# Mutating a nanobody against a CENP-V/GFA domain-containing protein

The target was a CENP-V/GFA domain-containing protein from Gammaproteobacteria.

Target sequence, possibly a single domain: MADEIHGGCRCGGIRYKTTPTPIYQLLCYCTDCQTIGGSANYAAYGVPIETIILTKGKPHTFSIKADSGRTNSRRFCTDCGTQVWAQIDELGLASVNAFSLDDSTHFQPDSNHCSENAPDWARVDNELNERPRTAKTSH

Starting nanobody, numbered sequentially along the chain: EVQLVESGGGLVQPGGSLRLSCAASGGTIKNLILGWFRQAPGKEREFVAAINLGKGVTAYADSVKGRFTISADNSKNTAYLQMNSLKPEDTAVYYCAKIDYEDVTDWGQGTLVTVSS

This is the structural model for those sequences.
Amino acid sequence: MADEIHGGCRCGGIRYKTTPTPIYQLLCYCTDCQTIGGSANYAAYGVPIETIILTKGKPHTFSIKADSGRTNSRRFCTDCGTQVWAQIDELGLASVNAFSLDDSTHFQPDSNHCSENAPDWARVDNELNERPRTAKTSH
Amino acid sequence: EVQLVESGGGLVQPGGSLRLSCAASGGTIKNLILGWFRQAPGKEREFVAAINLGKGVTAYADSVKGRFTISADNSKNTAYLQMNSLKPEDTAVYYCAKIDYEDVTDWGQGTLVTVSS
Repeated sequence: MADEIHGGCRCGGIRYKTTPTPIYQLLCYCTDCQTIGGSANYAAYGVPIETIILTKGKPHTFSIKADSGRTNSRRFCTDCGTQVWAQIDELGLASVNAFSLDDSTHFQPDSNHCSENAPDWARVDNELNERPRTAKTSH
Repeated sequence: EVQLVESGGGLVQPGGSLRLSCAASGGTIKNLILGWFRQAPGKEREFVAAINLGKGVTAYADSVKGRFTISADNSKNTAYLQMNSLKPEDTAVYYCAKIDYEDVTDWGQGTLVTVSS
């Protein structure tokens, strides 16, 4: 079916497919994302967990219980270190690492999260934060 | 803080249809994502469908894809869930939710959908 997109870890040991229609696409600057990813932000491609289907390999899981009481489980490859997605089982939602997708042009972020945590040297695109709400009705 | 009011639940025969509504008030629609979750007796609450009102982008759980359609009326800050080809396993309390990234920040009171002969 042309109704799916594919991704995986850097070494190819983990492969998956998921939906081309994400519920959210954003750049997250929260400190957990910064620490775990080693970057100013995390490129979150949001989908229902059940739309993620493993086609090769089995990622390991690292879980932290957030202050909210929900468990955030990050799925990664132990051979190459790639985080392929993070999931919140209590909500049935996952944030796929957009750069683990085979074709990252599917990732079109329209908002930021926790942009207050962006380092001074990291440029935050404020037009992303405004485009979805003020979507053009004419050209 | 956003207030969410569901309506449209009821009793329907297998194969039938229902349309749920979720009206959001008291907030801005900037980056507003409304979703439907459902909880059957003795089961965990599960994701059903969501719509990003600003972009019109939709997402569905695999179990309802092809049978349910979510849509929106942005002038009313309202999401609709058209549920077709209903099955007994669709019986649940359906909750509207405001989805904010990896969290639900607001829940509606729920509307009961019963699919039974």

All structures and binding outcomes here came from computation, and none was measured.

## 1. G54→Y/V104→A

Computed binding went up with G54→Y/V104→A, and this mutant became the baseline. In CDR2, G54 had made no consistent contact, whereas tyrosine lay against target D110 and N129. In CDR3, A104 kept valine's contact with target L91 and added a backbone hydrogen bond to target R70. Nanobody W107 also reached target L91. Either mutation could have supplied the gain.

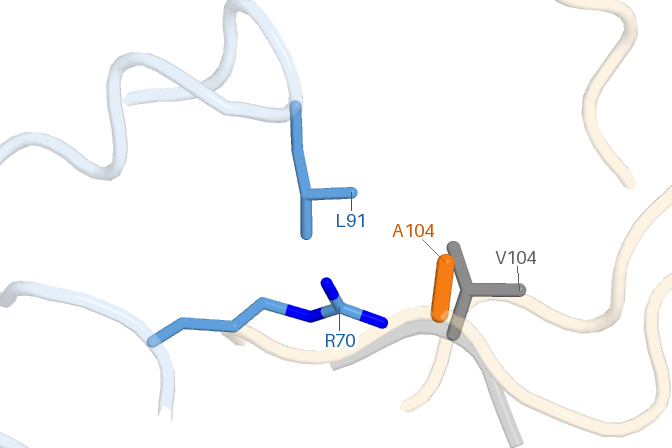
V104→A, with the old side chain in gray, the new one in orange, and target R70 and L91 in blue. The close-ups each come from a single predicted structure, whose polar contacts are dashed; the description keeps to bonds found in a majority of the models.

## 2. Y54→G/I99→P/E102→T

Y54→G/I99→P/E102→T was predicted to be highly deleterious. In the baseline, nanobody I99 rested on target L93, while E102 hydrogen-bonded to target N72 and S95. The mutant could not be placed reliably on the target, so its contacts were unknown. Proline restricts the backbone and may have distorted CDR3, but its effect was not isolated.

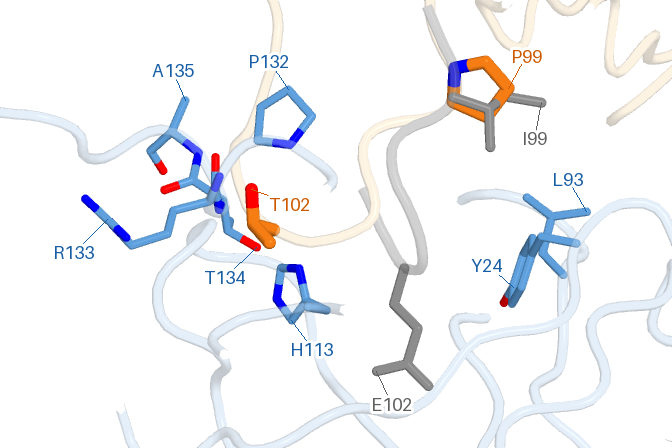
I99→P/E102→T laid onto the baseline pose, near target Y24, L93, H113 and P132.

## 3. D100→E

On its own, D100→E was predicted to be neutral, and it was not kept. This CDR3 aspartate had only grazed target R131, P132 and R133, and the longer glutamate only grazed target H113. The pose shifted and some contacts disappeared, including the bond from nanobody A104 to target R70, without an evident cost.

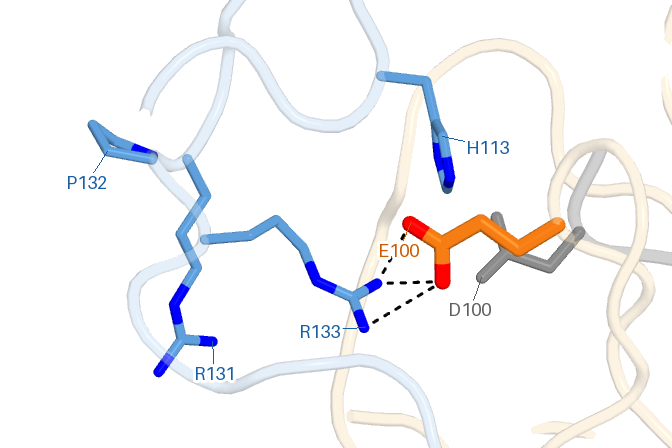
D100→E beside target H113, R131, P132 and R133.

## 4. A104→V

The reversion A104→V made the modelled interaction weaker, so alanine stayed. Valine still touched target L91, but the backbone hydrogen bond to target R70 was gone. This isolated a benefit of alanine, whose small side chain probably let the backbone approach the arginine more easily than a branched one did.

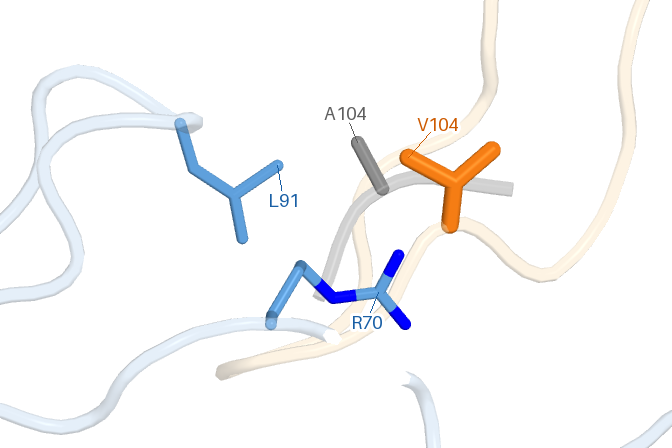
A104→V beside target R70 and L91.

## 5. L32→I/Y54→P/D100→E

With L32→I/Y54→P/D100→E, computed binding hardly moved, and the baseline stood. Neither residue at CDR1 position 32 engaged the target consistently. P54 gave up tyrosine's contacts with target D110 and N129, while E100 settled against target P132. Either the tyrosine contributed little or the other changes offset its loss.

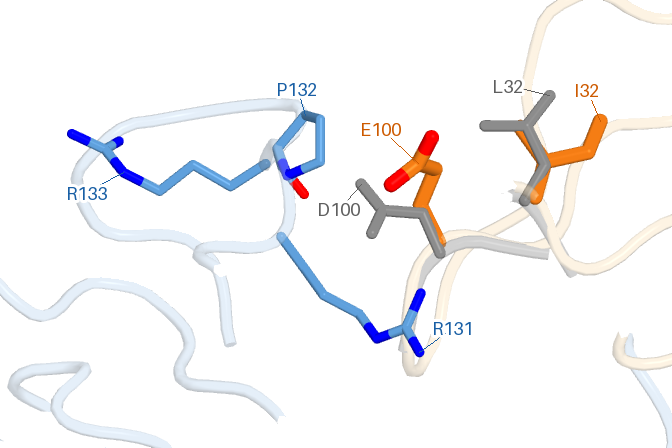
L32→I/D100→E with target R131, P132 and R133.

## 6. D100→E/Y101→M/E102→N

D100→E/Y101→M/E102→N was predicted to be beneficial, and all three mutations entered the baseline. Nanobody Y101 had occupied a largely hydrophobic patch formed by target Y24, L26, C28, A44 and H113. In a shifted pose, flexible methionine kept these partners and also reached target Y42 and S95.

N102 lost glutamate's hydrogen bond to target S95 but kept the one to N72, added one to the backbone of A86, and extended its packing from I88 to L93 and A94. Both M101 and N102 formed backbone hydrogen bonds to target Y24, and nanobody D103 gained a bond to target S68. Since D100→E alone had been neutral, the gain probably came from a closer fit at positions 101 and 102.

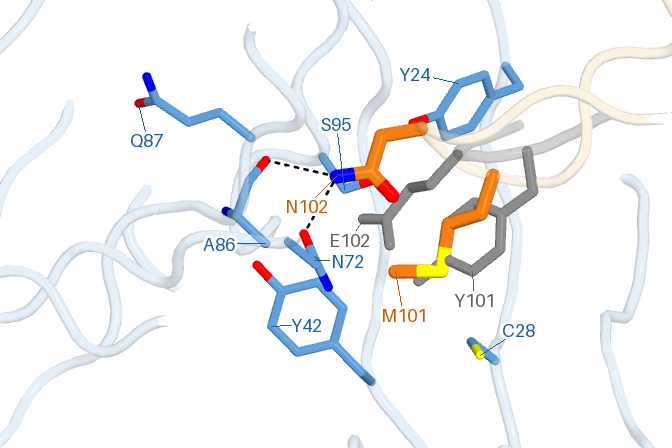
Y101→M/E102→N among target Y24, C28, Y42, N72, A86 and S95.

## 7. L53→V

The modelled interaction got stronger with L53→V, which was carried forward. Neither side chain at this CDR2 position made a lasting target contact, but neighboring Y54 regained the packing on target D110 that it had lost in mutant 6, and hydrogen-bonded to it as well. Valine may have acted indirectly by changing how the loop sat.

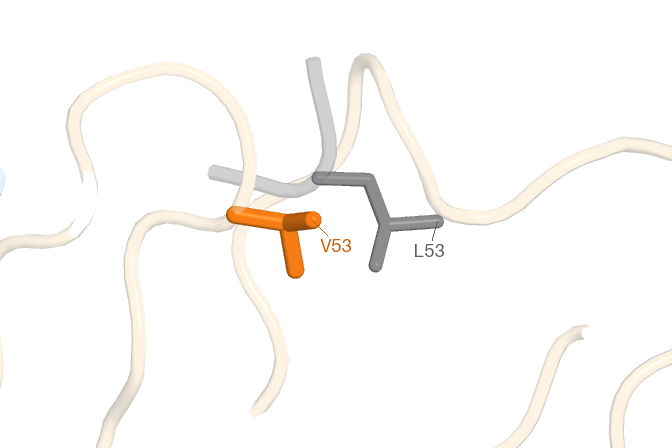
L53→V, with no target residue near enough to be drawn.

## 8. Y54→S/M101→Y/D103→N

Computed binding went down sharply for Y54→S/M101→Y/D103→N. The pose moved, and S54 no longer held target D110 or P132. Y101 still covered much of the hydrophobic patch but lacked the backbone bond to target Y24. Uncharged N103 replaced a salt bridge to target R70 with a hydrogen bond and lost target S68 and I88. Any of these losses could have contributed.

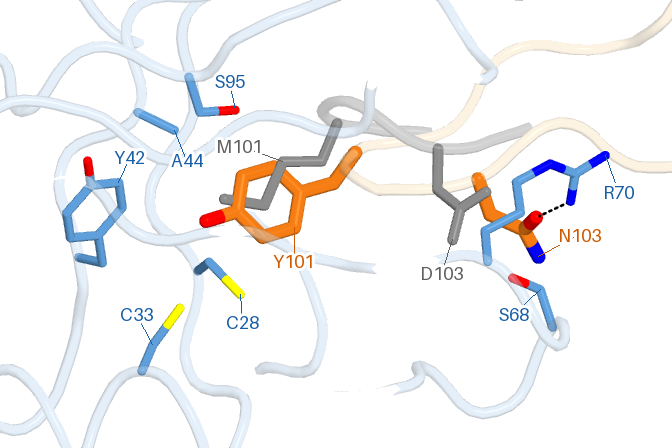
M101→Y/D103→N with target C28, C33, Y42, S68 and R70.

## 9. Y54→H

Y54→H was predicted to be harmless but offered no gain, so tyrosine remained. Histidine gave up the contacts with target D110 and P132 and merely brushed target R131. This suggested that tyrosine's hydrogen bond was dispensable, leaving the benefit of L53→V unexplained by contacts.

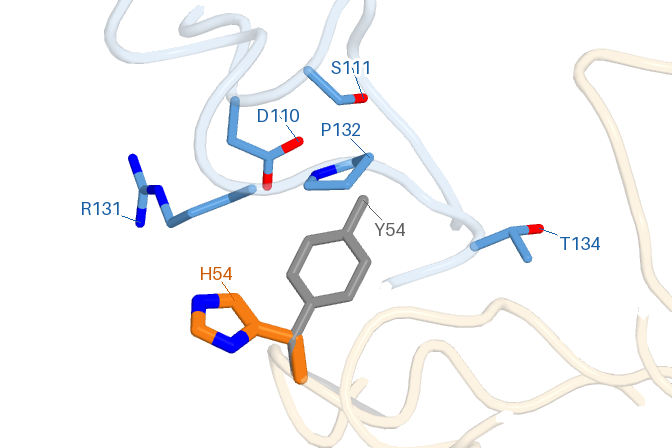
Y54→H near target D110, S111, R131 and P132.

## 10. N52→D/V57→D/E100→S

N52→D/V57→D/E100→S was computed to be strongly unfavorable. In CDR2, N52 had hydrogen-bonded to the backbone of target I23. Aspartate instead formed a salt bridge with target R131, while sitting close to the like-charged target D110. D57 lost valine's faint contacts, and S100 traded packing on target H113 for a hydrogen bond to target T134. Charge repulsion and the lost backbone bond may have outweighed the new interactions.

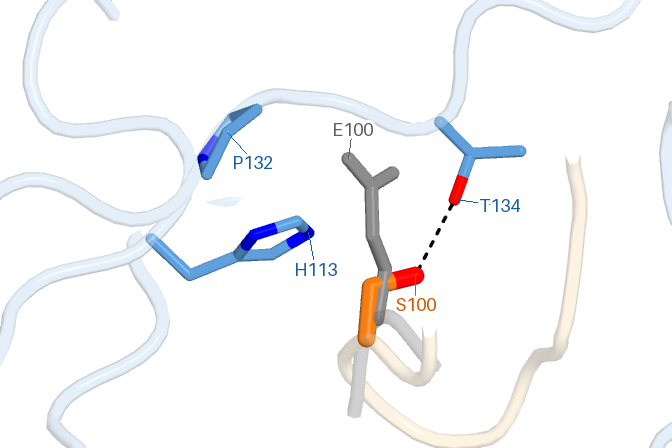
E100→S beside target H113, P132 and T134.

## 11. I99→V/M101→V

Shortening two CDR3 side chains through I99→V/M101→V made the modelled interaction much weaker. V99 scarcely reached target L93, and V101 retained only target Y24, L26 and H113 from methionine's patch. The hydrogen bonds from positions 101 and 102 to target Y24, N72 and A86 vanished too. Valine was probably too short at one or both sites.

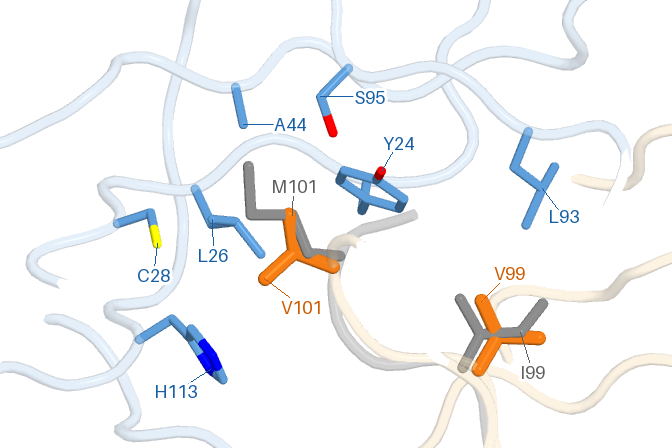
I99→V/M101→V with target Y24, L26, C28, L93 and H113.

## 12. N31→Q/M101→F

The pair N31→Q/M101→F was predicted to be harmful. In CDR1, glutamine exchanged packing on target P132 for glancing contacts with target N129 and R131. F101 covered much of the hydrophobic patch but lost target Y24 and S95, while adjacent N102 lost its bond to target A86. A rigid ring may have suited the loop less well than methionine, though Q31 could also have mattered.

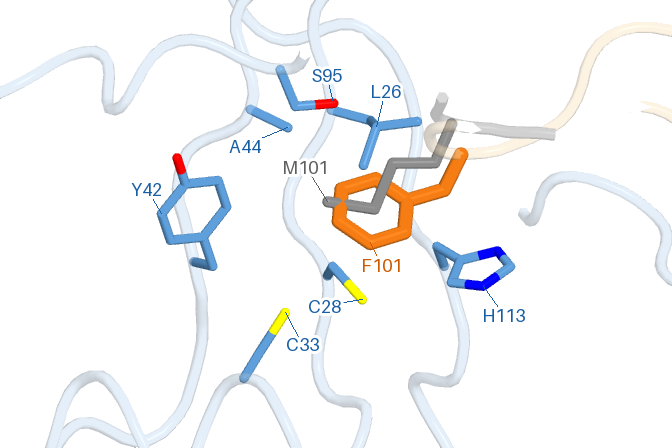
M101→F among target L26, C28, C33, Y42, A44 and H113.

## 13. N31→P/A50→V/N102→D

N31→P/A50→V/N102→D sent computed binding steeply down. In an altered pose, P31 met target S111 instead of P132, and V50 in CDR2 only skimmed target I23, where alanine had packed. D102 hydrogen-bonded to target H113 but lost asparagine's whole network. Aspartate adds a charge and lacks the amide's hydrogen-bond donor, a plausible cause that could not be separated from the other mutations.

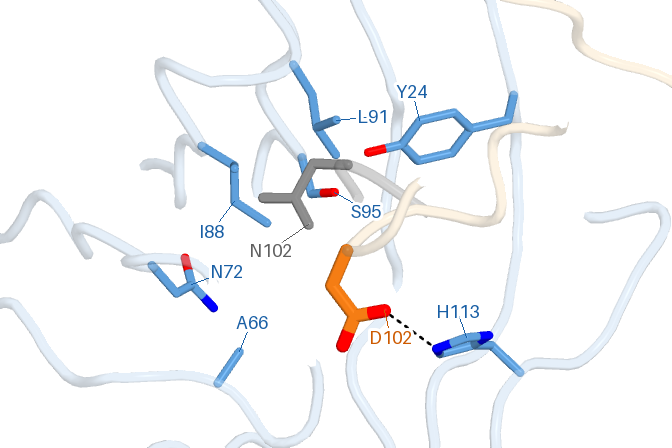
N102→D with target Y24, N72, I88 and H113.

## 14. D103→H

The single mutation D103→H was predicted to be very harmful. Aspartate had formed a salt bridge with target R70 and a hydrogen bond with target S68. Histidine made neither and lay only loosely against target I88 and L91. Nanobody M101 and N102 also lost hydrogen bonds, suggesting that the aspartate helped anchor this whole stretch of CDR3.

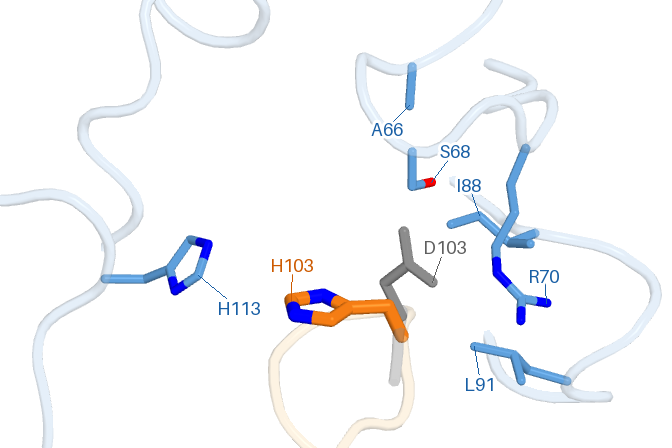
D103→H near target S68, R70, I88 and L91.

## 15. I33→L/A104→I

The modelled interaction became far weaker with I33→L/A104→I. Leucine preserved the CDR1 contacts with target I23 and Y24. I104 gained packing on target L91 but lacked the backbone bond to target R70, just as valine had. The pose shifted, and nanobody M101 came away from target Y24. Given mutant 4, branched bulk at position 104 seemed the likelier cause.

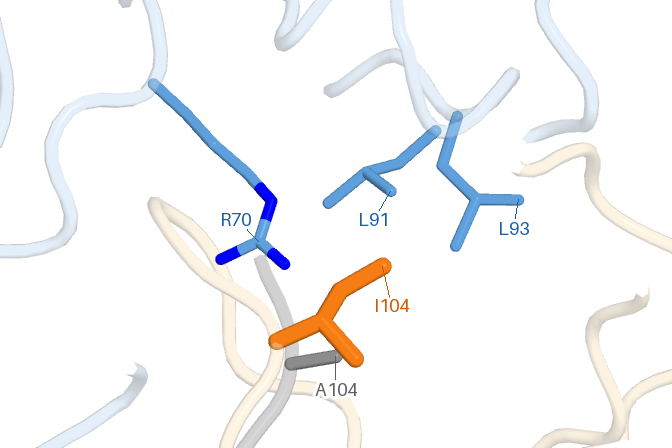
A104→I beside target R70, L91 and L93.

## 16. D103→A

D103→A was computed to be highly unfavorable. Alanine lost the salt bridge to target R70 and the hydrogen bond to target S68, and nanobody M101 and N102 again lost bonds to target Y24 and N72. Because small and large replacements both fared badly, the missing carboxylate was a better explanation than crowding.

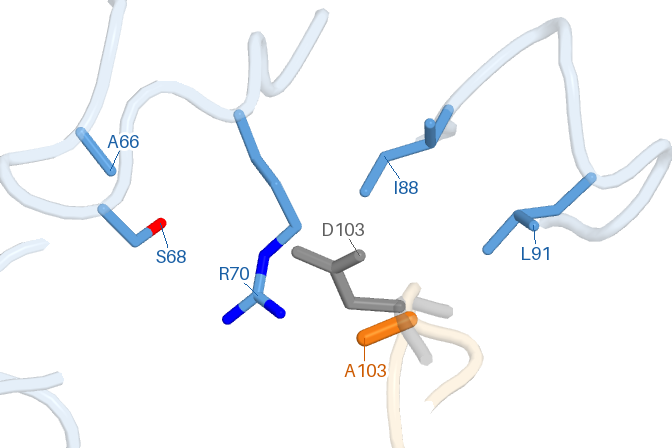
D103→A near target S68, R70, I88 and L91.

## 17. M101→Y/N102→E

Restoring two starting residues with M101→Y/N102→E was predicted to be severely deleterious. Y101 did not reach target Y42 or S95. E102 hydrogen-bonded to target N72 and S95 but not A86, and neither residue kept its backbone bond to target Y24. This supported the importance of the pair introduced in mutant 6, without dividing the credit between them.

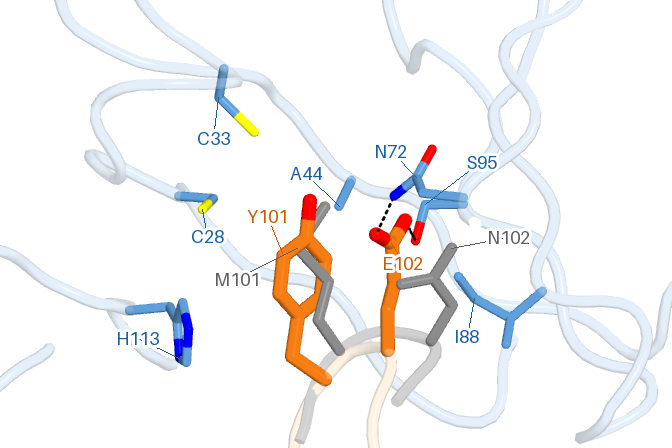
M101→Y/N102→E among target C28, A44, N72, I88, S95 and H113.

## The final design and what the predictions favored

The best design was mutant 7, which carried L53→V/G54→Y/D100→E/Y101→M/E102→N/V104→A. Its predicted binding was far stronger than that of the starting nanobody, and its interface was modelled with confidence.

Final sequence: EVQLVESGGGLVQPGGSLRLSCAASGGTIKNLILGWFRQAPGKEREFVAAINVYKGVTAYADSVKGRFTISADNSKNTAYLQMNSLKPEDTAVYYCAKIEMNDATDWGQGTLVTVSS

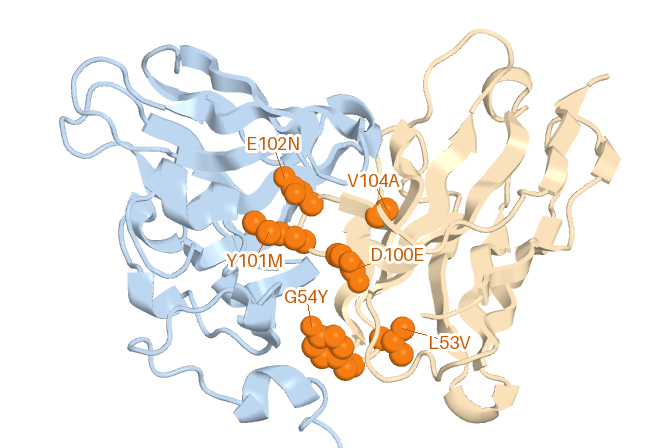
The final complex, with the target in pale blue, the nanobody in pale orange and the side chains that differ from the start as orange spheres.

The predictions favored an interface centered on nanobody positions 101 to 104. Position 101 did best with long, flexible methionine across the hydrophobic patch around target L26, C28 and Y42, paired with a short neutral amide at 102 near target N72 and A86. Both residues made backbone bonds to target Y24. Position 103 called for aspartate facing target R70 and S68, and position 104 for a small residue, alanine.

Around this core, nanobody I33, A50 and A59 covered target I23, while F37, F47, I99 and W107 met target L91 or L93, although none was tested alone. Valine was favored over leucine at nanobody position 53, apparently indirectly, and positions 54 and 100 tolerated some change.

The clearest things to avoid were removing the carboxylate at 103 and placing a branched side chain at 104. In combined mutants, the predictions also disfavored aromatic residues or valine at 101, acids at 102, proline or valine at 99, and added negative charge in CDR2.